Scientist: The target is the flagellar FliJ protein from a Rhodospirillaceae bacterium: MNIRGFGALARMHRFRMDQHRRKAVEIEAMRAGFQAQDADLDRDLAREKGALQSDNMAMTDFAAYLKRLEERRETLAASIAEASRALDRVNEHMAIEYREAKKFELALEREEKRKKHEADKAEQAMLDEIGLTYRDRTAI

The starting binder is a nanobody, numbered sequentially along its chain: QVQLVESGGGLVQPRGSLRLSCAASGFTFSSSFISWYRQAPGKEREMVSTIIISVGSTNYSDSVKGRFTISRDNAKNTVYLHMNSLKPEDTAVYYCNAVDNSLFPWGQGTQVTVSS

Co-folded model of the target and the binder:
Amino acid sequence: MNIRGFGALARMHRFRMDQHRRKAVEIEAMRAGFQAQDADLDRDLAREKGALQSDNMAMTDFAAYLKRLEERRETLAASIAEASRALDRVNEHMAIEYREAKKFELALEREEKRKKHEADKAEQAMLDEIGLTYRDRTAI
Amino acid sequence: QVQLVESGGGLVQPRGSLRLSCAASGFTFSSSFISWYRQAPGKEREMVSTIIISVGSTNYSDSVKGRFTISRDNAKNTVYLHMNSLKPEDTAVYYCNAVDNSLFPWGQGTQVTVSS
């Protein structure tokens, strides 16, 4: 595989890695949204307790509310867990793409160094030939 | 073979409504995160809404909250985007994609145009 091939593969894996990074940001934002909703439930409960204490709400209405609250907390917990598992999968894929990209980038660097070394040797050989041909006219 | 196919786009007047469909095939629908994205001319693709199929939980970008609703039909392996109160700024090609799939290619999308 040549320099063009290594470069193309490295760019492909970097592109795939970036797609996974964007997906990870989306999942993190979604998980943060669910966590914020769960925190909002704490404030909502405080307001409903106040309504009950001030006789603005019947005890049976509060009991029904608590049941819905519990169901909502369970759904949010499940959503956070699912988002965390999806994030783990995406991060794993991102790490795979990073490693592949790095492999081809290092192969590209080695090939570029070899070609530069060969070019430098060829240039030095040409300069040596010029010096032998002209003999040092300036005594330098 | 995993595929997500978008449909339902069209031309609509401002403050109008439209429903997009995302038909899934070739993968386990129930374990997927399905997102709607959009890309306006000259802009980067942005997330619009996501649904966790297994739980039914949803999330929305701030630009569409209160106007768009994402839903699922597990029997049809389909996700919908119900768009209400449409604005010219919503004009874009809309795509659906599975967020947690490793190399899922983008489809051609469905064009939504909100006339000014």
């Amino acid at each position: 595989m040549n320099i063009r091939g290594f470069g193309a593969l490295a760019r492909m894996h970097r592109f795939r890695m970036d797609q996974h990074r964007r997906k990870a940001v989306e999942i993190e934002a979604m998980r943060a949204g669910f966590q914020a909703q769960d925190a909002d439930l704490d404030r909502d409960l405080a307001r409903e307790k106040g309504a009950l204490q001030s006789d603005n709400m019947a005890m049976t209405d509060f009991a029904a509310y608590l049941k819905r609250l519990e169901e909502r907390r369970e759904t949010l917990a499940a959503s956070i867990a699912e988002a965390s598992r999806a994030l783990d999968r995406v991060n794993e894929h991102m790490a795979i793409e990073y490693r592949e990209a790095k492999k081809f980038e290092l192969a590209l660097e080695r090939e570029e160094k070899r070609k530069k070394h060969e070019a430098d040797k060829a240039e030095q050989a040409m300069l040596d030939e010029i010096g032998l041909t002209y003999r040092d006219r300036t005594a330098i | 073979q995993v595929q997500l196919v978008e449909s339902g786009g069209g031309l609509v007047q401002p403050r109008g409504s439209l429903r997009l469909s995302c038909a899934a095939s070739g993968f386990t629908f129930s374990s997927s995160f399905i997102s709607w994205y959009r890309q306006a001319p000259g802009k980067e693709r942005e997330m619009v809404s996501t649904i966790i199929i297994s739980v039914g939980s949803t999330n929305y970008s701030d630009s569409v909250k209160g106007r768009f609703t994402i839903s699922r039909d597990n029997a049809k392996n389909t996700v919908y985007l119900h768009m209400n109160s449409l604005k010219p700024e919503d004009t874009a090609v809309y795509y659906c994609n599975a967020v947690d799939n490793s190399l899922f290619p983008w489809g051609q999308g469905t064009q939504v145009t909100v006339s000014s």

Colleague: All the structures and binding outcomes we discuss come from computation, not measurement.

Scientist: Take binder substitutions F33→K in CDR1 and D100→Y in CDR3. What do the original residues do?

Colleague: F33 packs against target M30, E82, A83 and A86, while D100 forms a salt bridge with target R89. The pair is predicted to impair binding greatly, and no reliable pose emerges. Putting a charge on a largely nonpolar patch and removing an ion pair could both contribute.

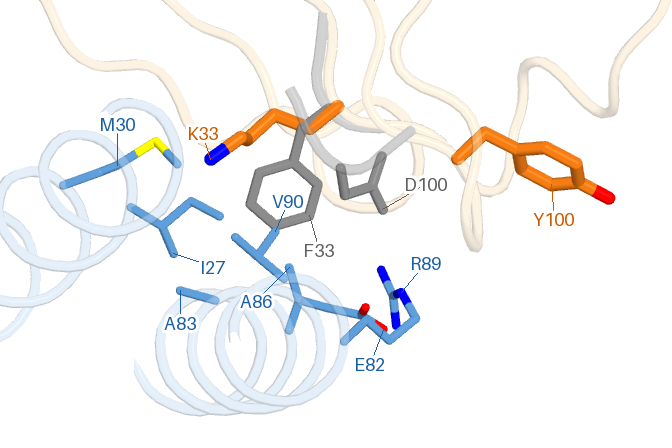
F33→K and D100→Y overlaid on the earlier pose near target M30, A86 and R89, with old side chains gray, new ones orange and target residues blue. In every panel, a dashed line is a polar contact in that particular model; the text goes by what most predictions agree on, which may be fewer bonds.

Scientist: What about S54→V in CDR2 with S102→L in CDR3? S54 grazes target E82, and S102 rests on target H20, hydrogen-bonding through its backbone.

Colleague: These are predicted to impair binding. V54 still only brushes E82. L102 packs against H20 and H93 but lacks the hydrogen bond, and binder I52 loses target M30. The added grease apparently fails to repay those losses.

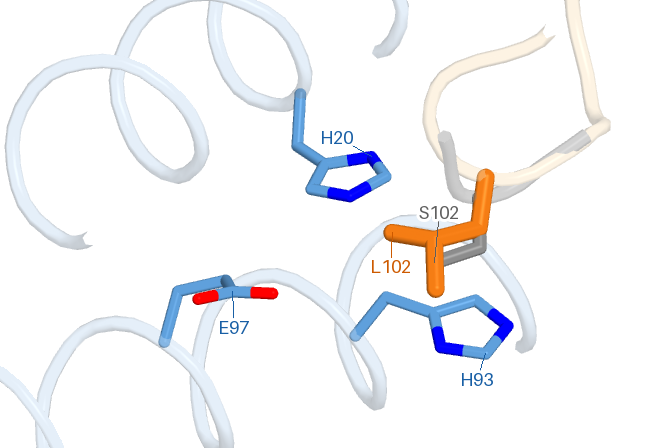
S102→L beside target H20, H93 and E97.

Scientist: And changing that same serine by S102→R, with L103→V, where the leucine has no lasting target contact?

Colleague: Predicted binding is essentially unchanged, so the starting sequence remains the working design. R102 lies against target H93 instead of H20, perhaps an even trade, and V103 stays unengaged.

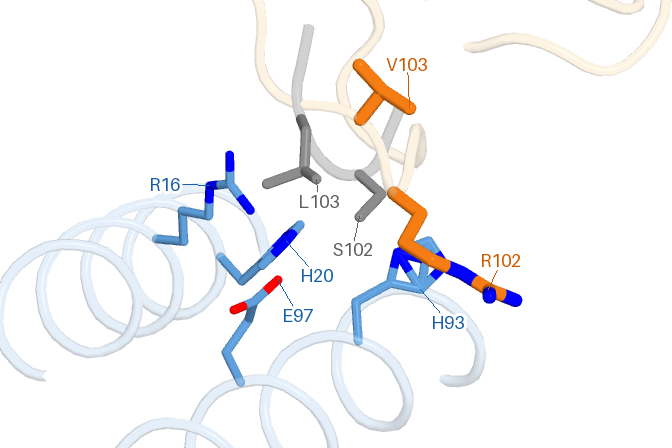
S102→R and L103→V with target R16, H20, H93 and E97.

Scientist: In CDR1, S31 just skims target R89, and S32 has no persistent partner. What happens with S31→P and S32→R?

Colleague: This variant is predicted to improve binding and becomes the working design. The pose shifts, and R32 forms a salt bridge with target E82 while packing on R85 and A86, despite R85's like charge. Binder F33 gives up E82 and A83 for I27. Arginine's reach and charge plausibly help, though P31, which holds no target contact, might contribute by stiffening the loop.

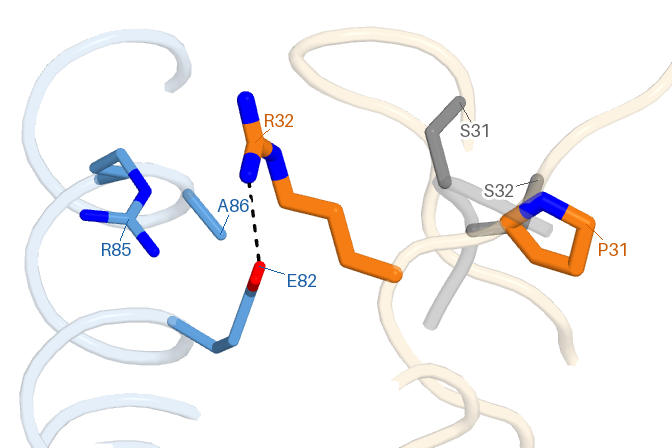
S31→P and S32→R near target E82, R85 and A86.

Scientist: Suppose that salt-bridging arginine changes, R32→Q, together with F104→L in CDR3, where the ring now sits against target H20 and K23.

Colleague: The combination is predicted to impair binding. The pose moves, Q32 makes only glancing contact with E82 and R89, and L104 disengages. Neutral glutamine cannot form an ion pair, but with two loops weakened, the blame may be shared.

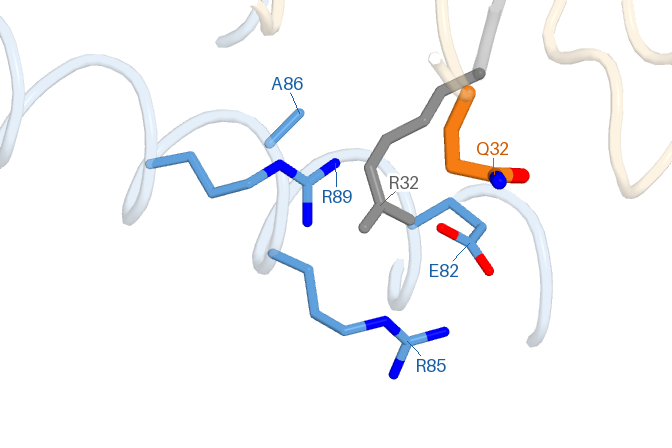
R32→Q among target E82, R85, A86 and R89.

Scientist: How about F33→H with S102→T?

Colleague: In the working design, F33 covers target I27, M30 and A86, and S102 packs against and hydrogen-bonds to target H93. Replacing them is predicted to impair binding. H33 retains only M30, and T102 leaves H93. Histidine is probably too small and polar for that patch, although the missing hydrogen bond may also matter.

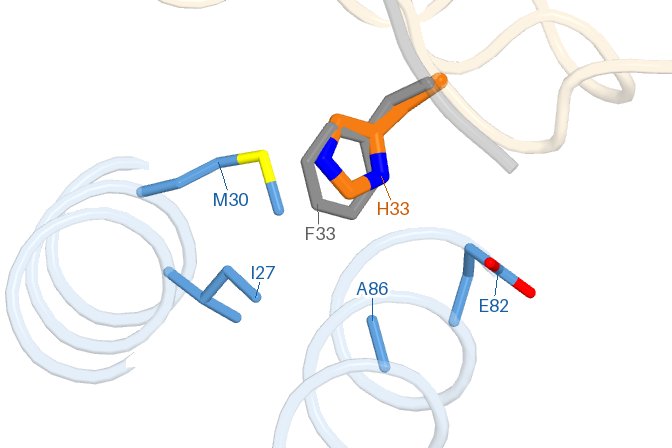
F33→H with target I27, M30, E82 and A86.

Scientist: Consider S57→M in CDR2 and N101→G in CDR3. S57 touches target F34 and hydrogen-bonds to S79, while N101 leans on target R89.

Colleague: Together they are predicted to impair binding severely. The model cannot place this variant with confidence, so there are no new contacts to explain why.

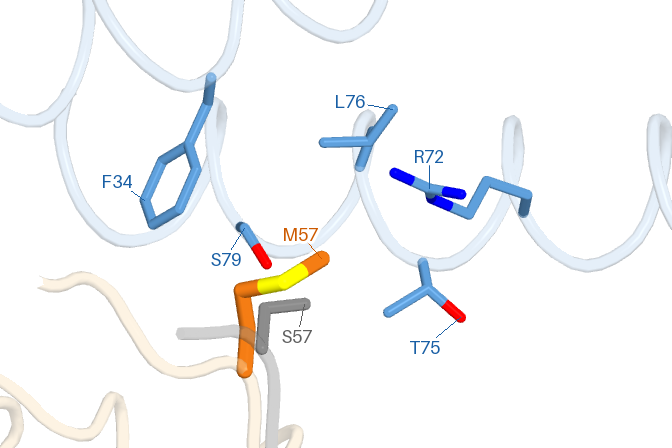
S57→M near target F34, T75, L76 and S79.

Scientist: What if N101→G comes with V99→N and F104→Y? Binder V99 packs on target K23, and F104 on H20 and K23.

Colleague: That set is predicted to impair binding. N99 keeps K23, G101 skims R89, V90 and H93, and Y104 adds V90 packing and a hydrogen bond to H20. However, binder R32 loses its packing on R85 and A86, and I52 leaves M30. Losses elsewhere seem to outweigh the local gains.

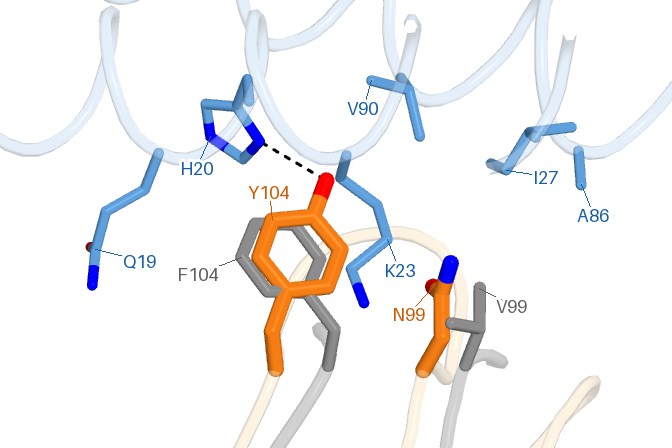
V99→N and F104→Y near target H20, K23 and V90.

Scientist: And F33→M with V99→F, changing the residue over target I27, M30 and A86 and the one against K23?

Colleague: Binding is predicted to stay about level, and neither is carried forward. M33 holds I27 and M30 but not A86, while F99 keeps K23 and reaches V90. Both remain hydrophobic, which may be why the exchange is tolerated.

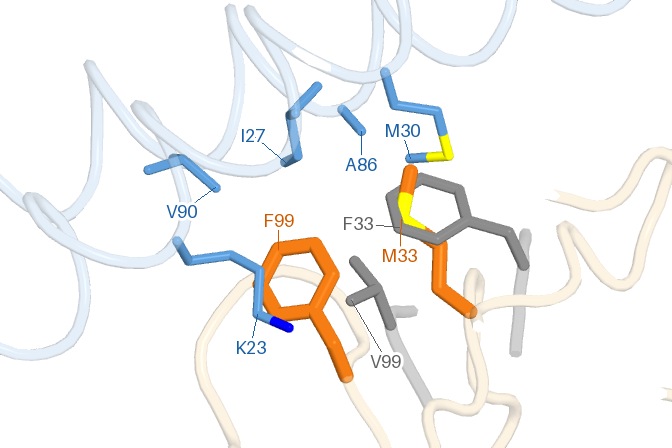
F33→M and V99→F with target K23, I27, M30, A86 and V90.

Scientist: Next is S57→A with F104→I. The serine contacts target F34 and S79, and the phenylalanine H20 and K23.

Colleague: These are predicted to impair binding sharply. A57 keeps F34 but has no hydroxyl for S79, and I104 loses the target. The pose shifts, and binder R32 slips off R85 and A86. The damage may come from this wider rearrangement more than any single contact.

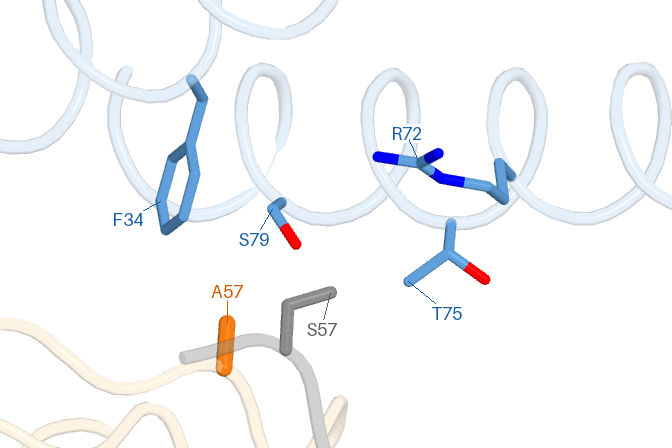
S57→A beside target F34, T75 and S79.

Scientist: Binder T50, in CDR2, packs on target M30. How does T50→D fare with V99→Y and F104→Y, at the positions against K23?

Colleague: It is predicted to impair binding greatly. The nanobody takes a different pose, with D50 pairing with the target's R99, binder Y99 against M17, R21 and M94, and Y104 unengaged. A carboxylate beside nonpolar M30 could disfavor the original site, though that effect isn't isolated.

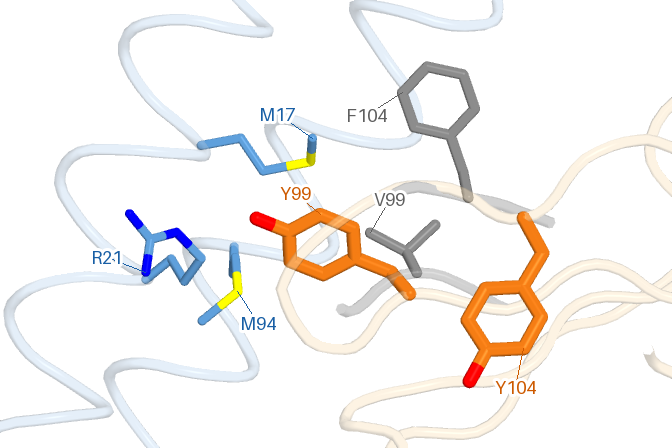
V99→Y and F104→Y, with the old binder laid onto the new pose, near target M17, R21 and M94.

Scientist: What about T50→L, T58→S and V99→I? T50 touches target M30, T58's backbone hydrogen-bonds to Q37, and V99 touches K23.

Colleague: Conservative as some of them look, they are predicted to impair binding heavily. L50 retains M30 and I99 adds I27, but S58 only grazes F34 and Q37. Binder F33 loses I27, and R32 its packing on R85 and A86. Extra bulk may unseat these neighbors, though the contacts hardly explain so large a drop.

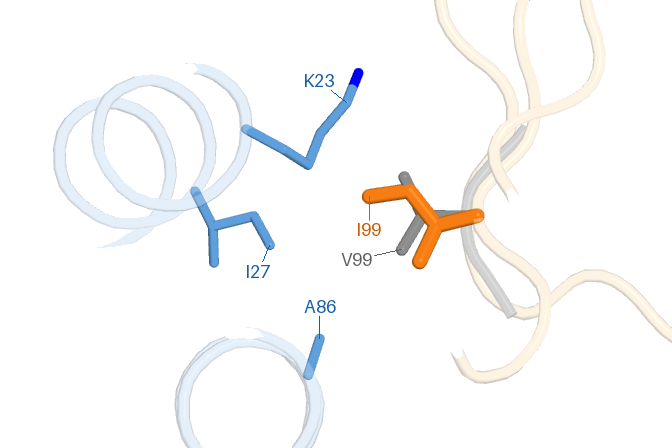
V99→I with target K23, I27 and A86.

Scientist: In CDR2, S54 now hydrogen-bonds to target E82, and S57 still meets F34 and S79. What do S54→R and S57→F do?

Colleague: They are predicted to improve binding, and both enter the working design. R54 makes a salt bridge with E82, although it also approaches positive R85. F57 spreads over F34, L76 and S79, and binder N59 gains a hydrogen bond to Q37. Either the charge pairing or the broader packing could be responsible.

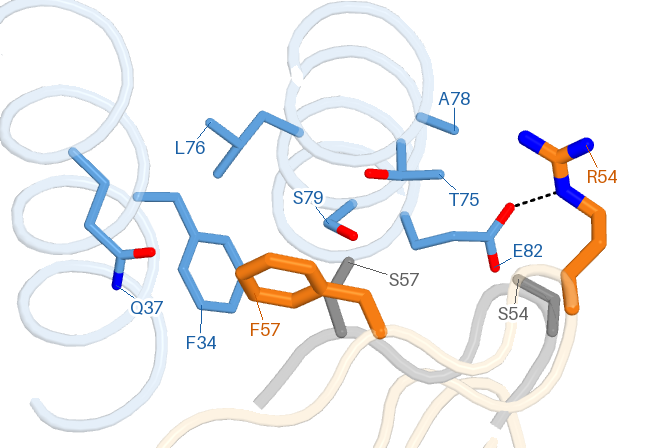
S54→R and S57→F near target F34, L76, S79 and E82.

Scientist: Take R54→S, removing that bridge to E82, with F104→N, whose ring currently contacts target Q19, H20, K23 and V90.

Colleague: The pair is predicted to impair binding. The nanobody sits differently, with S54 hydrogen-bonding to target E26 and N104 making no stable contact. Too little may remain to hold the previous orientation.

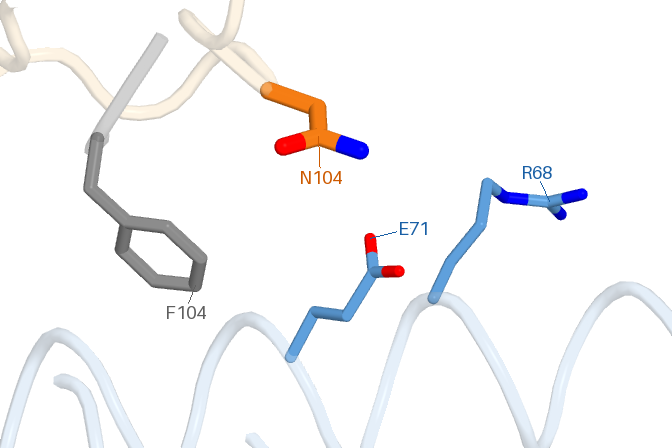
F104→N, with the old binder laid onto the new pose, near target R68 and E71.

Scientist: And R54→S and F104→N plus N101→G, which removes the side chain resting on target R89?

Colleague: This too is predicted to impair binding relative to the working design. The pose is again different: S54 bonds to E26, G101's backbone bonds to target R72, and N104 is idle. Adding glycine evidently does not rescue the other two substitutions.

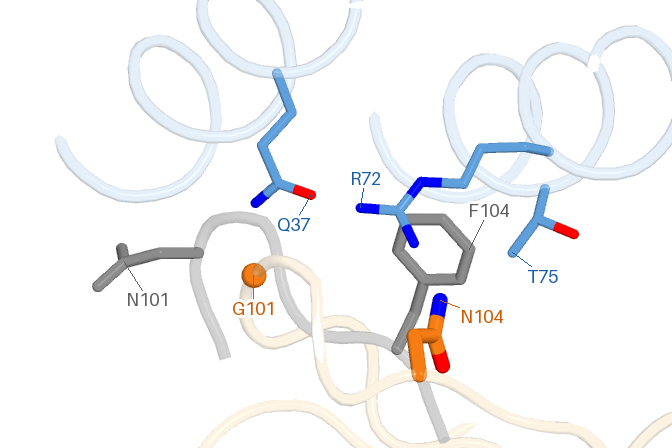
N101→G and F104→N, with the old binder laid onto the new pose, near target Q37, R72 and T75.

Scientist: What about F57→A with N101→G and F104→N? F57 covers target F34, L76 and S79, N101 touches R89, and F104 spans Q19, H20, K23 and V90.

Colleague: This variant is predicted to improve binding and becomes the working design. A57 keeps F34, N104 packs on K23, and G101 lightly contacts A86, R89, V90 and H93. Binder V55 regains T75, T58's backbone bonds to Q37, and N59 reaches G33. Smaller side chains may let the loops settle closer. Each of these new residues also appears in impaired variants lacking R54, which hints that their value depends on context.

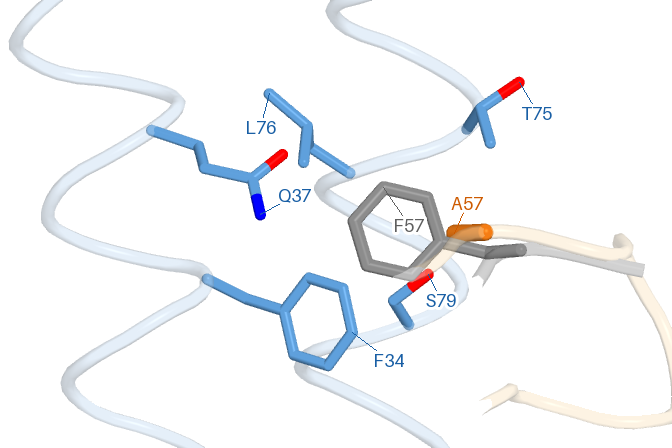
F57→A beside target F34, Q37, L76 and S79.

Scientist: Which design is best overall?

Colleague: That last one, which is predicted to improve binding greatly over the start, with a confidently modelled interface. It carries S31→P, S32→R, S54→R, S57→A, N101→G and F104→N: QVQLVESGGGLVQPRGSLRLSCAASGFTFSPRFISWYRQAPGKEREMVSTIIIRVGATNYSDSVKGRFTISRDNAKNTVYLHMNSLKPEDTAVYYCNAVDGSLNPWGQGTQVTVSS

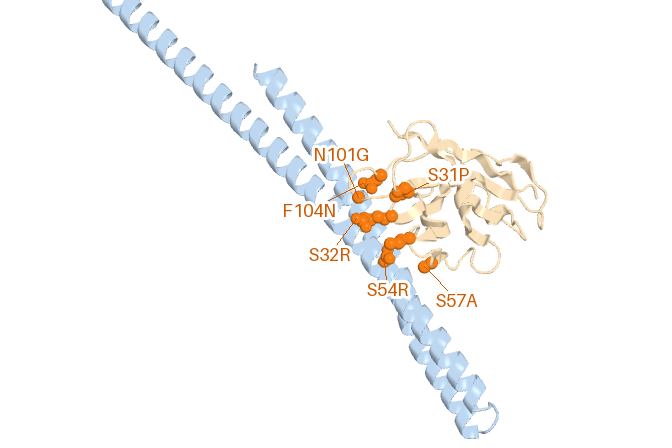
The final complex, with the target pale blue, the binder pale orange and side chains that differ from the start as orange spheres.

Scientist: So what does this target want from a binder?

Colleague: The predictions favor a hydrophobic center on its helices, with charge pairing alongside. Binder 33 suits a sizable nonpolar side chain over target I27, M30 and A86, supported by T50 on M30 and I52 on M30, F34, S79 and E82. Arginines at 32 and 54 pair with target E82, and framework R45 with E26. Binder V55 packs on T75 and A78, and N97, V99 and N104 gather around target K23, while S102 bonds to H93. With both arginines present, the model favors alanine at 57, glycine at 101 and asparagine at 104 as a set.

Every variant changes several residues, so the cautions are inferences. The predictions argue against polar or charged residues at 33, replacing T50, giving up either arginine, and gaining local contacts at the cost of dislodging CDR1.